# Side-chain recognition between a minibinder and PTRHD1

The target was the putative peptidyl-tRNA hydrolase PTRHD1: MHRGVGPAFRVVRKMAASGAEPQVLVQYLVLRKDLSQAPFSWPAGALVAQACHAATAALHTHRDHPHTAAYLQELGRMRKVVLEAPDETTLKELAETLQQKNIDHMLWLEQPENIATCIALRPYPKEEVGQYLKKFRLFK

The starting design was a 91-residue helical minibinder: LQELYEEALELIDEFIESVQSYVNRHPDVDEEDLAFMLRQFEIALELAAREFEEYKEYYSEEEFEEIRAFMYELMDLFREKRQRFLERHRQ

Folding the sequences together gives this model.
């Protein structure tokens, strides 16, 4: 048992072992595009709110992770990338993949409809999560 | 916990050496990027010290204060090494 050794100290070990690299921390989001289209036709503000919900939840849930702490320490350097998923099924399949790969994320379920609308990851170096996200295009 | 002290000291030196290795491979590196890399490690150390506070009840008051003082000394040591590193890089 390693008393006094928690997640934060394990990150210290990992950073020392991996070595220093100038990595930009990015919070990735994947937002459902079909919600903007018929038959849903949600207004832009509602979609933006979904992304805000997911992003906020991911940051709060993982606030003790050193990447999240570093990301939030320099507010003027925060970077988010919003990608699009075509439908709820694709979004849920992604969430399942991220869970299996132990990638920290939040799947936002909008109430009262109880539908999945957006995934947000906690902040990561781009290269750590890119392989799971490369098939998704920027949300337009 | 003696092992943790020694490990932490080694990790600090190991990380500083890795930043120097990066500079050697990338002589045009931006000072802001170096400062950011060093700050990320510092934040991880600060969070580790904060985590230790949650274990207060597992130690005598004397043991807890000794380890806590050491963790703050580690953070001061890293800040000192960071400052010297950045000053050397500017030369």
């Amino acid at each position: 048992m390693h008393r006094g050794v928690g997640p934060a100290f394990r990150v210290v070990r990992k950073m020392a072992a991996s070595g220093a690299e100038p990595q930009v921390l990015v919070q990735y989001l994947v937002l459902r595009k079909d919600l903007s289209q018929a038959p849903f036709s949600w207004p832009a503000g509602a979609l933006v709110a979904q992304a805000c919900h997911a992003a906020t939840a991911a940051l709060h849930t993982h606030r003790d992770h050193p990447h999240t702490a570093a990301y939030l320490q320099e507010l003027g350097r925060m970077r988010k990338v919003v990608l699009e998923a075509p439908d709820e099924t694709t979004l849920k399949e992604l969430a399942e993949t991220l869970q299996q790969k132990n990638i920290d994320h939040m799947l936002w379920l909008e109430q009262p409809e109880n539908i999945a609308t957006c995934i947000a990851l906690r902040p990561y170096p781009k290269e750590e999560v890119g392989q799971y996200l490369k098939k998704f295009r920027l949300f337009k | 916990l003696q092992e943790l002290y020694e490990e932490a000291l080694e990790l600090i030196d190991e990380f500083i050496e890795s930043v120097q290795s990066y500079v050697n491979r990338h002589p045009d590196v931006d000072e802001e990027d170096l400062a950011f890399m060093l700050r990320q490690f510092e934040i991880a150390l600060e969070l580790a010290a904060r985590e230790f506070e949650e274990y207060k009840e597992y130690y005598s008051e004397e043991e807890f204060e000794e380890i806590r003082a050491f963790m703050y000394e580690l953070m001061d040591l890293f800040r000192e090494k960071r400052q010297r590193f950045l000053e050397r890089h500017r030369q």

The target site comprised an N-terminal stretch, H2 to L25, and a second segment, R63 to R77, each part helix and part loop. All structures and binding outcomes here were computed, not measured. Each candidate was built on and compared with the template, the best design so far, which changed only when a candidate improved on it.

## 1. Positions 1 and 45

The first candidate changed L to M at position 1 and L to Q at position 45. The starting design had no reliable pose, so neither leucine had assignable contacts. The predicted effect was negative. The candidate also lacked a pose, leaving the result unexplained.

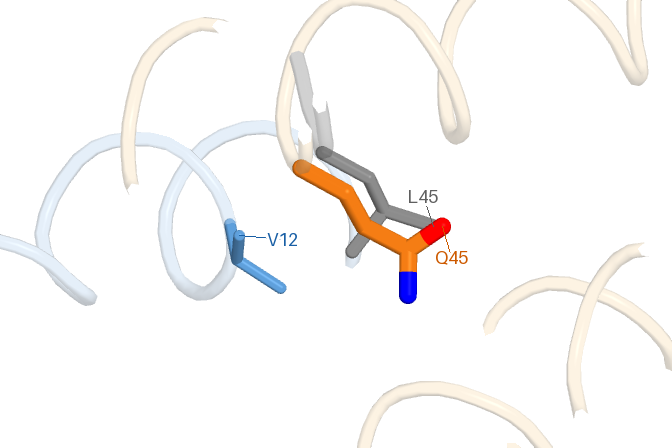
L to Q at position 45 near target V12, with the old side chain gray, the new one orange and target residues blue. These views use one predicted model apiece and draw its polar contacts as dashes; the text goes by what most predictions agree on, which may be fewer bonds.

## 2. Positions 14 and 47

E to Q at position 14, in helix 1, was paired with L to F at position 47, in helix 2, on the same unplaced template. The predicted effect was positive, and both were kept. A defined interface appeared: Q14 hydrogen-bonded to the backbone of target A16, while F47 lay against target D64, H65, P66 and A69. Either the amide or the broad ring could have helped settle the binder.

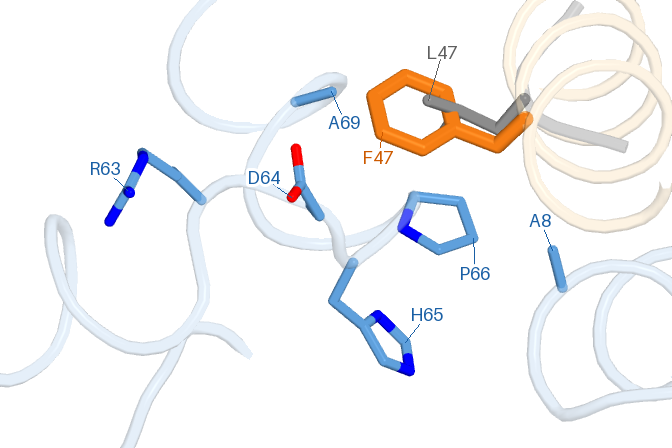
L to F at position 47, with target A8, R63 to P66 and A69.

## 3. Position 18

The replacement was S to N at position 18, where serine had touched target G19 and A20 and hydrogen-bonded to the A20 backbone. With a positive predicted effect, this became the template. N18 bonded instead to the backbone of target M15 and A17. Its longer amide probably suited this helix end, although some neighbouring packing was lost.

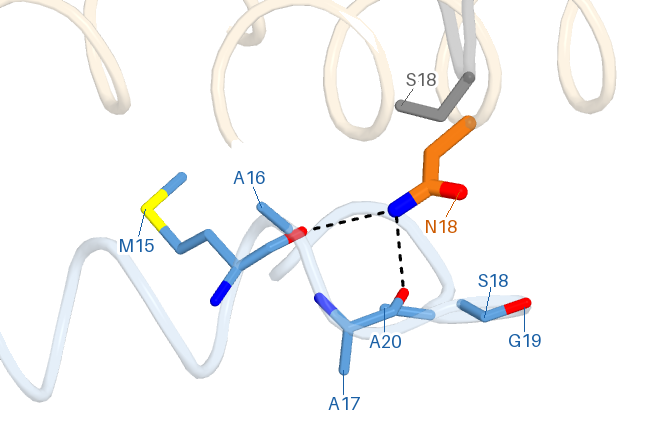
S to N at position 18, with target M15 to A20.

## 4. Position 23

V to A at position 23 shortened a helix 1 residue with no persistent target contact. The predicted effect was negative. Alanine made no contact either, and binder E51 lost its packing on target P7. Valine may have supported the binder's fold, but the contacts gave no direct explanation.

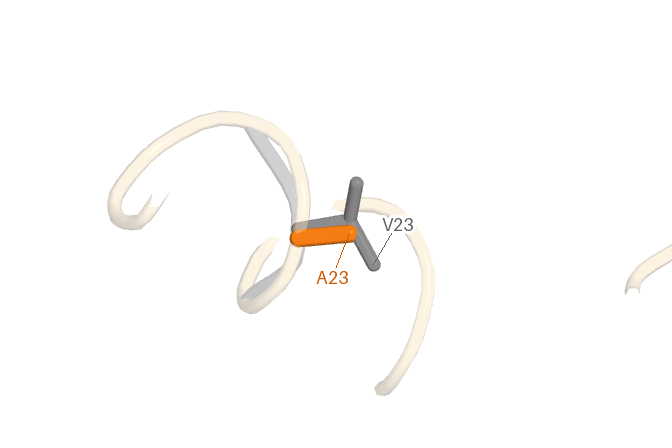
V to A at position 23, with no target residue close enough to be drawn.

## 5. Position 7

E to I at position 7 replaced a helix 1 glutamate that rested on target F9 and formed a salt bridge with R13. The predicted effect was strongly negative, and no dependable pose remained. Isoleucine offered nonpolar surface but no charge, suggesting that the salt bridge helped locate this helix.

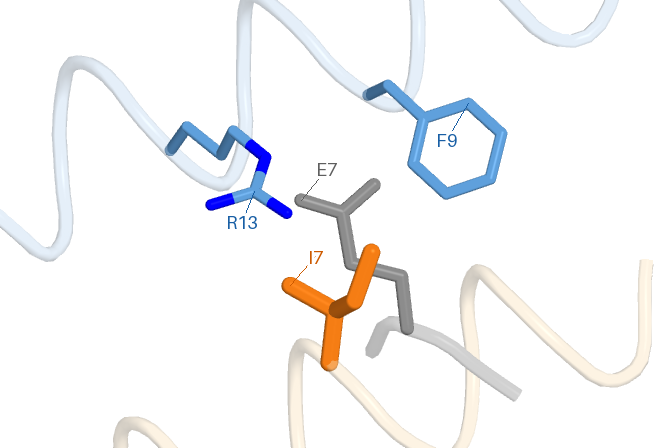
E to I at position 7, with target F9 and R13.

## 6. Positions 39 and 40

Helix 2 received R to L at position 39 and Q to I at position 40. The arginine had hydrogen-bonded to target Q73, and the glutamine had only grazed target M15, Q23, L25 and A70. A large positive effect was predicted, and both joined the template. L39 packed against target E74, and I40 against M15, Q23 and H67. Nonpolar side chains probably fitted better where the two target segments met, though their separate contributions were unknown.

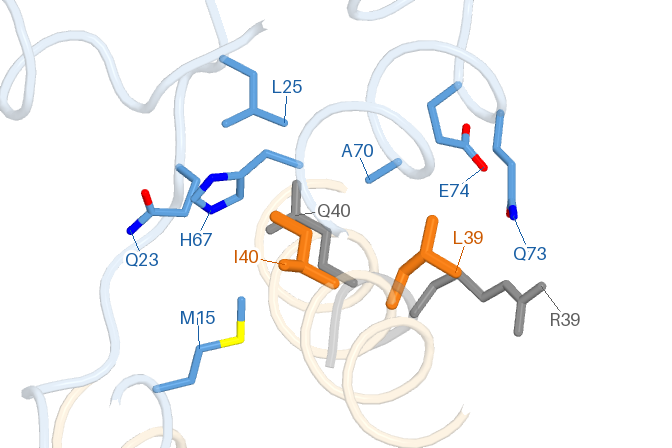
R to L at position 39 and Q to I at position 40, with target M15, Q23, L25, H67, A70, Q73 and E74.

## 7. Position 47

F to S at position 47 removed the ring covering target D64 to P66 and A69. The predicted effect was sharply negative. The binder could no longer be placed reliably, probably because small, polar serine left that patch uncovered.

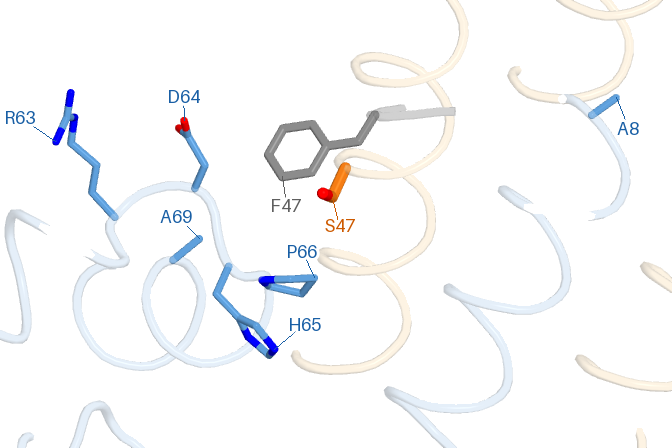
F to S at position 47, with target A8, R63 to P66 and A69.

## 8. Position 41

F to Y at position 41 added a hydroxyl to a helix 2 ring seated on target V12 and M15. Its predicted effect was large and negative. Y41 touched M15 and G19 but not V12, and binder I40 lost target H67. The hydroxyl may have been hard to bury, displacing the ring.

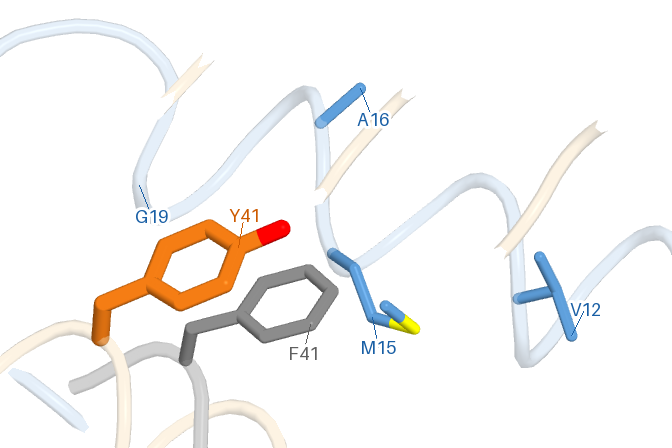
F to Y at position 41, with target V12, M15, A16 and G19.

## 9. Positions 3 and 18

This candidate combined E to F at position 3, which had no stable target contact, with N to D at position 18. In this template, the asparagine bonded to the backbone of target A16 and S18 and touched A20. The predicted effect was strongly negative. F3 found no partner, and D18 merely brushed the target. Aspartate cannot donate side-chain hydrogen bonds to backbone carbonyls, a plausible cause, although it was not tested alone.

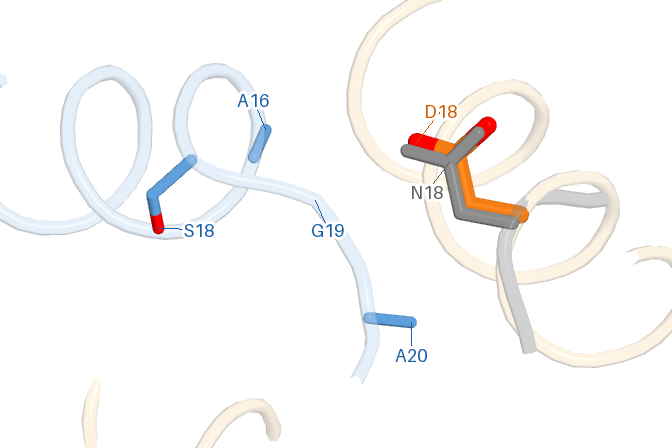
N to D at position 18, with target A16, S18, G19 and A20.

## 10. Positions 7 and 14

E to M at position 7 accompanied Q to H at position 14. The glutamate had engaged target F9 and R13, and the glutamine target A16. The pair had a large negative predicted effect and gave no reliable pose. Like isoleucine, methionine could not form the salt bridge, but histidine may also have contributed.

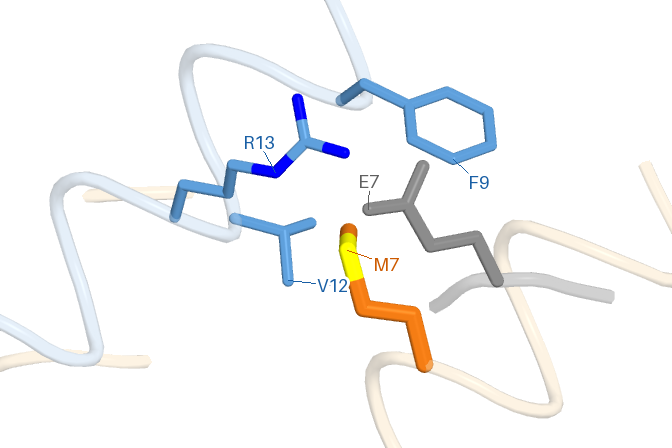
E to M at position 7, with target F9, V12 and R13.

## 11. Position 37

M to F at position 37 altered a helix 2 residue lying along target A20, E21 and P22. The predicted effect was essentially neutral, so methionine stayed. F37 kept those contacts and added target M15, while binder L4 and A8 lost target F9. The loop apparently accommodated either hydrophobic shape.

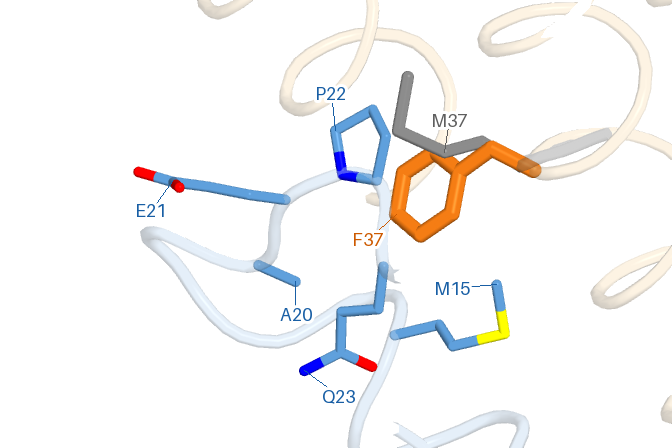
M to F at position 37, with target M15 and A20 to Q23.

## 12. Positions 22 and 36

The replacements were Y to V at position 22 and F to Q at position 36. The tyrosine had rested on target E21 and P22, and the phenylalanine on target L25, A70, E74 and R77. The predicted effect was heavily negative, with no trustworthy pose. Losing either ring, or both, could have unseated this end of the interface.

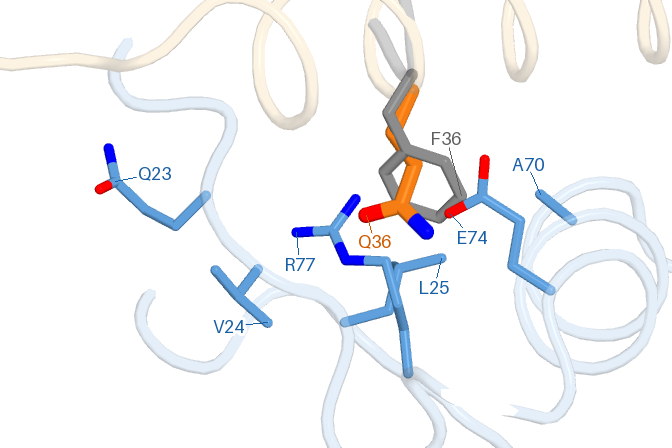
F to Q at position 36, with target Q23 to L25, A70, E74 and R77.

## 13. Positions 3 and 47

E to T at position 3, outside the interface, came with F to W at position 47, on the patch around target P66. A strongly negative effect was predicted, and the pose became uncertain. Together with the serine result, this suggested a patch sized for phenylalanine, though threonine's role was unresolved.

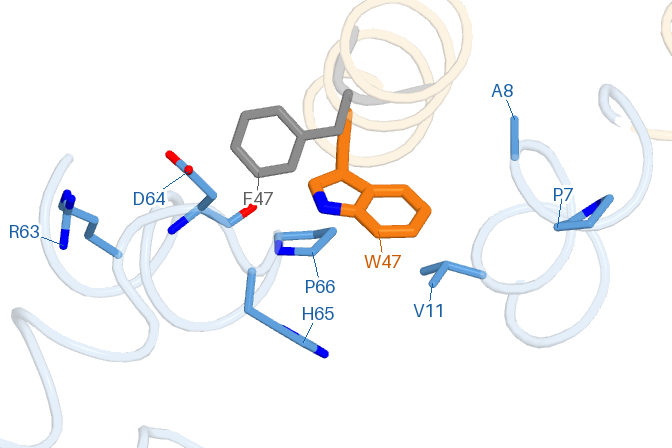
F to W at position 47, with target P7, A8, V11 and R63 to P66.

## 14. Positions 8 and 82

A to I at position 8 enlarged a helix 1 residue touching target F9, while R to K at position 82 changed a helix 3 residue without lasting target contact. The predicted effect was positive, and both were carried forward. I8 still met F9, K82 made no steady contact, and binder F41, F52 and Y58 gained target A16, G4 and R3, respectively. Fuller packing against F9 was a plausible reason, but was not isolated.

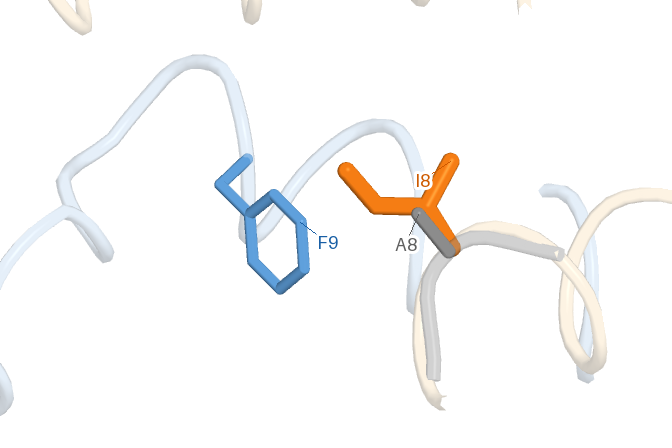
A to I at position 8, with target F9.

## 15. Positions 14 and 55

Q to H at position 14 was joined by Y to E at position 55, in helix 2. The glutamine had packed on and bonded to target A16; the tyrosine had covered target R3 and G4 and bonded to the V5 backbone. The predicted effect was strongly negative. H14 retained the hydrogen bond, whereas E55 held no steady contact. This pointed toward the lost ring, without clearing histidine.

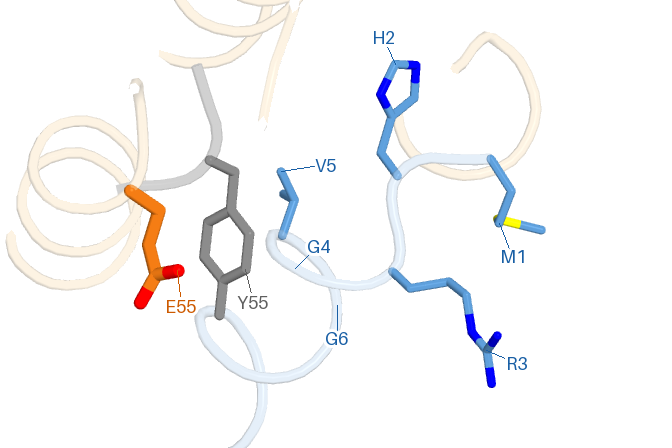
Y to E at position 55, with target M1 to G6.

## 16. Position 36

F to M at position 36 exchanged the ring spanning target L25, A70, E74 and R77 for a flexible chain. The predicted effect was large and negative. M36 reached only target Q23 and E74, and binder L39 lost target Q73 and E74. Hydrophobicity alone seemed insufficient: like glutamine, methionine lacked the ring's flat breadth.

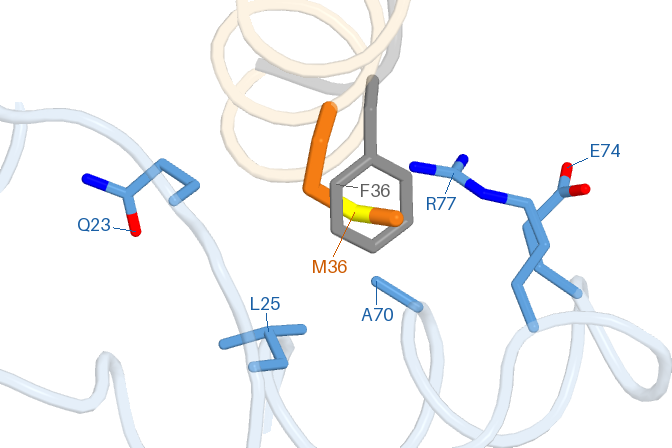
F to M at position 36, with target Q23, L25, A70, E74 and R77.

## The resulting design and the target's preferences

Candidate 14 was the best overall: LQELYEEILELIDQFIENVQSYVNRHPDVDEEDLAFMLLIFEIALEFAAREFEEYKEYYSEEEFEEIRAFMYELMDLFREKKQRFLERHRQ

It differed from the start at I8, Q14, N18, L39, I40, F47 and K82. The combined predicted effect was strongly positive, and its interface was modelled with confidence.

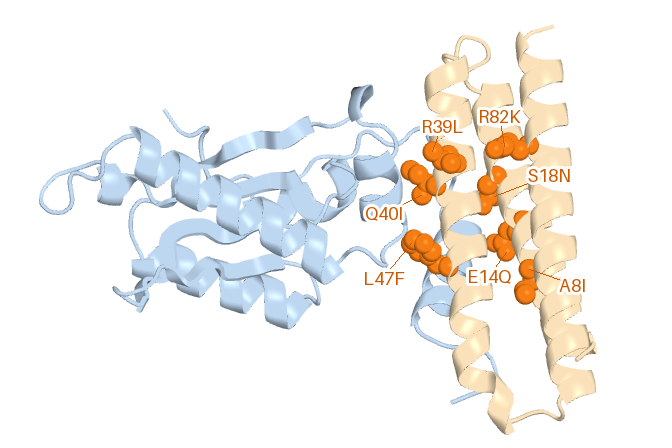
The final complex, with the target pale blue, the binder pale orange and side chains differing from the start as orange spheres.

The predictions favored a largely nonpolar face on binder helix 2, with phenylalanine at position 36 against target L25 and A70, at 41 against V12 and M15, and at 47 against H65 and P66. Binder L39 and I40 were favored as a pair, and position 37 accepted methionine or phenylalanine. Paired replacements gave more tentative support to binder Y22, Y55 and I8.

On helix 1, the predictions favored glutamate at position 7 opposite target R13, and neutral amides at 18 and, less certainly, 14, facing the target backbone around A16. They argued against removing the charge at 7, adding one at 18, putting a hydroxyl on the ring at 41, exchanging the rings at 36 or 47, and trimming V23, even though it lay outside the interface.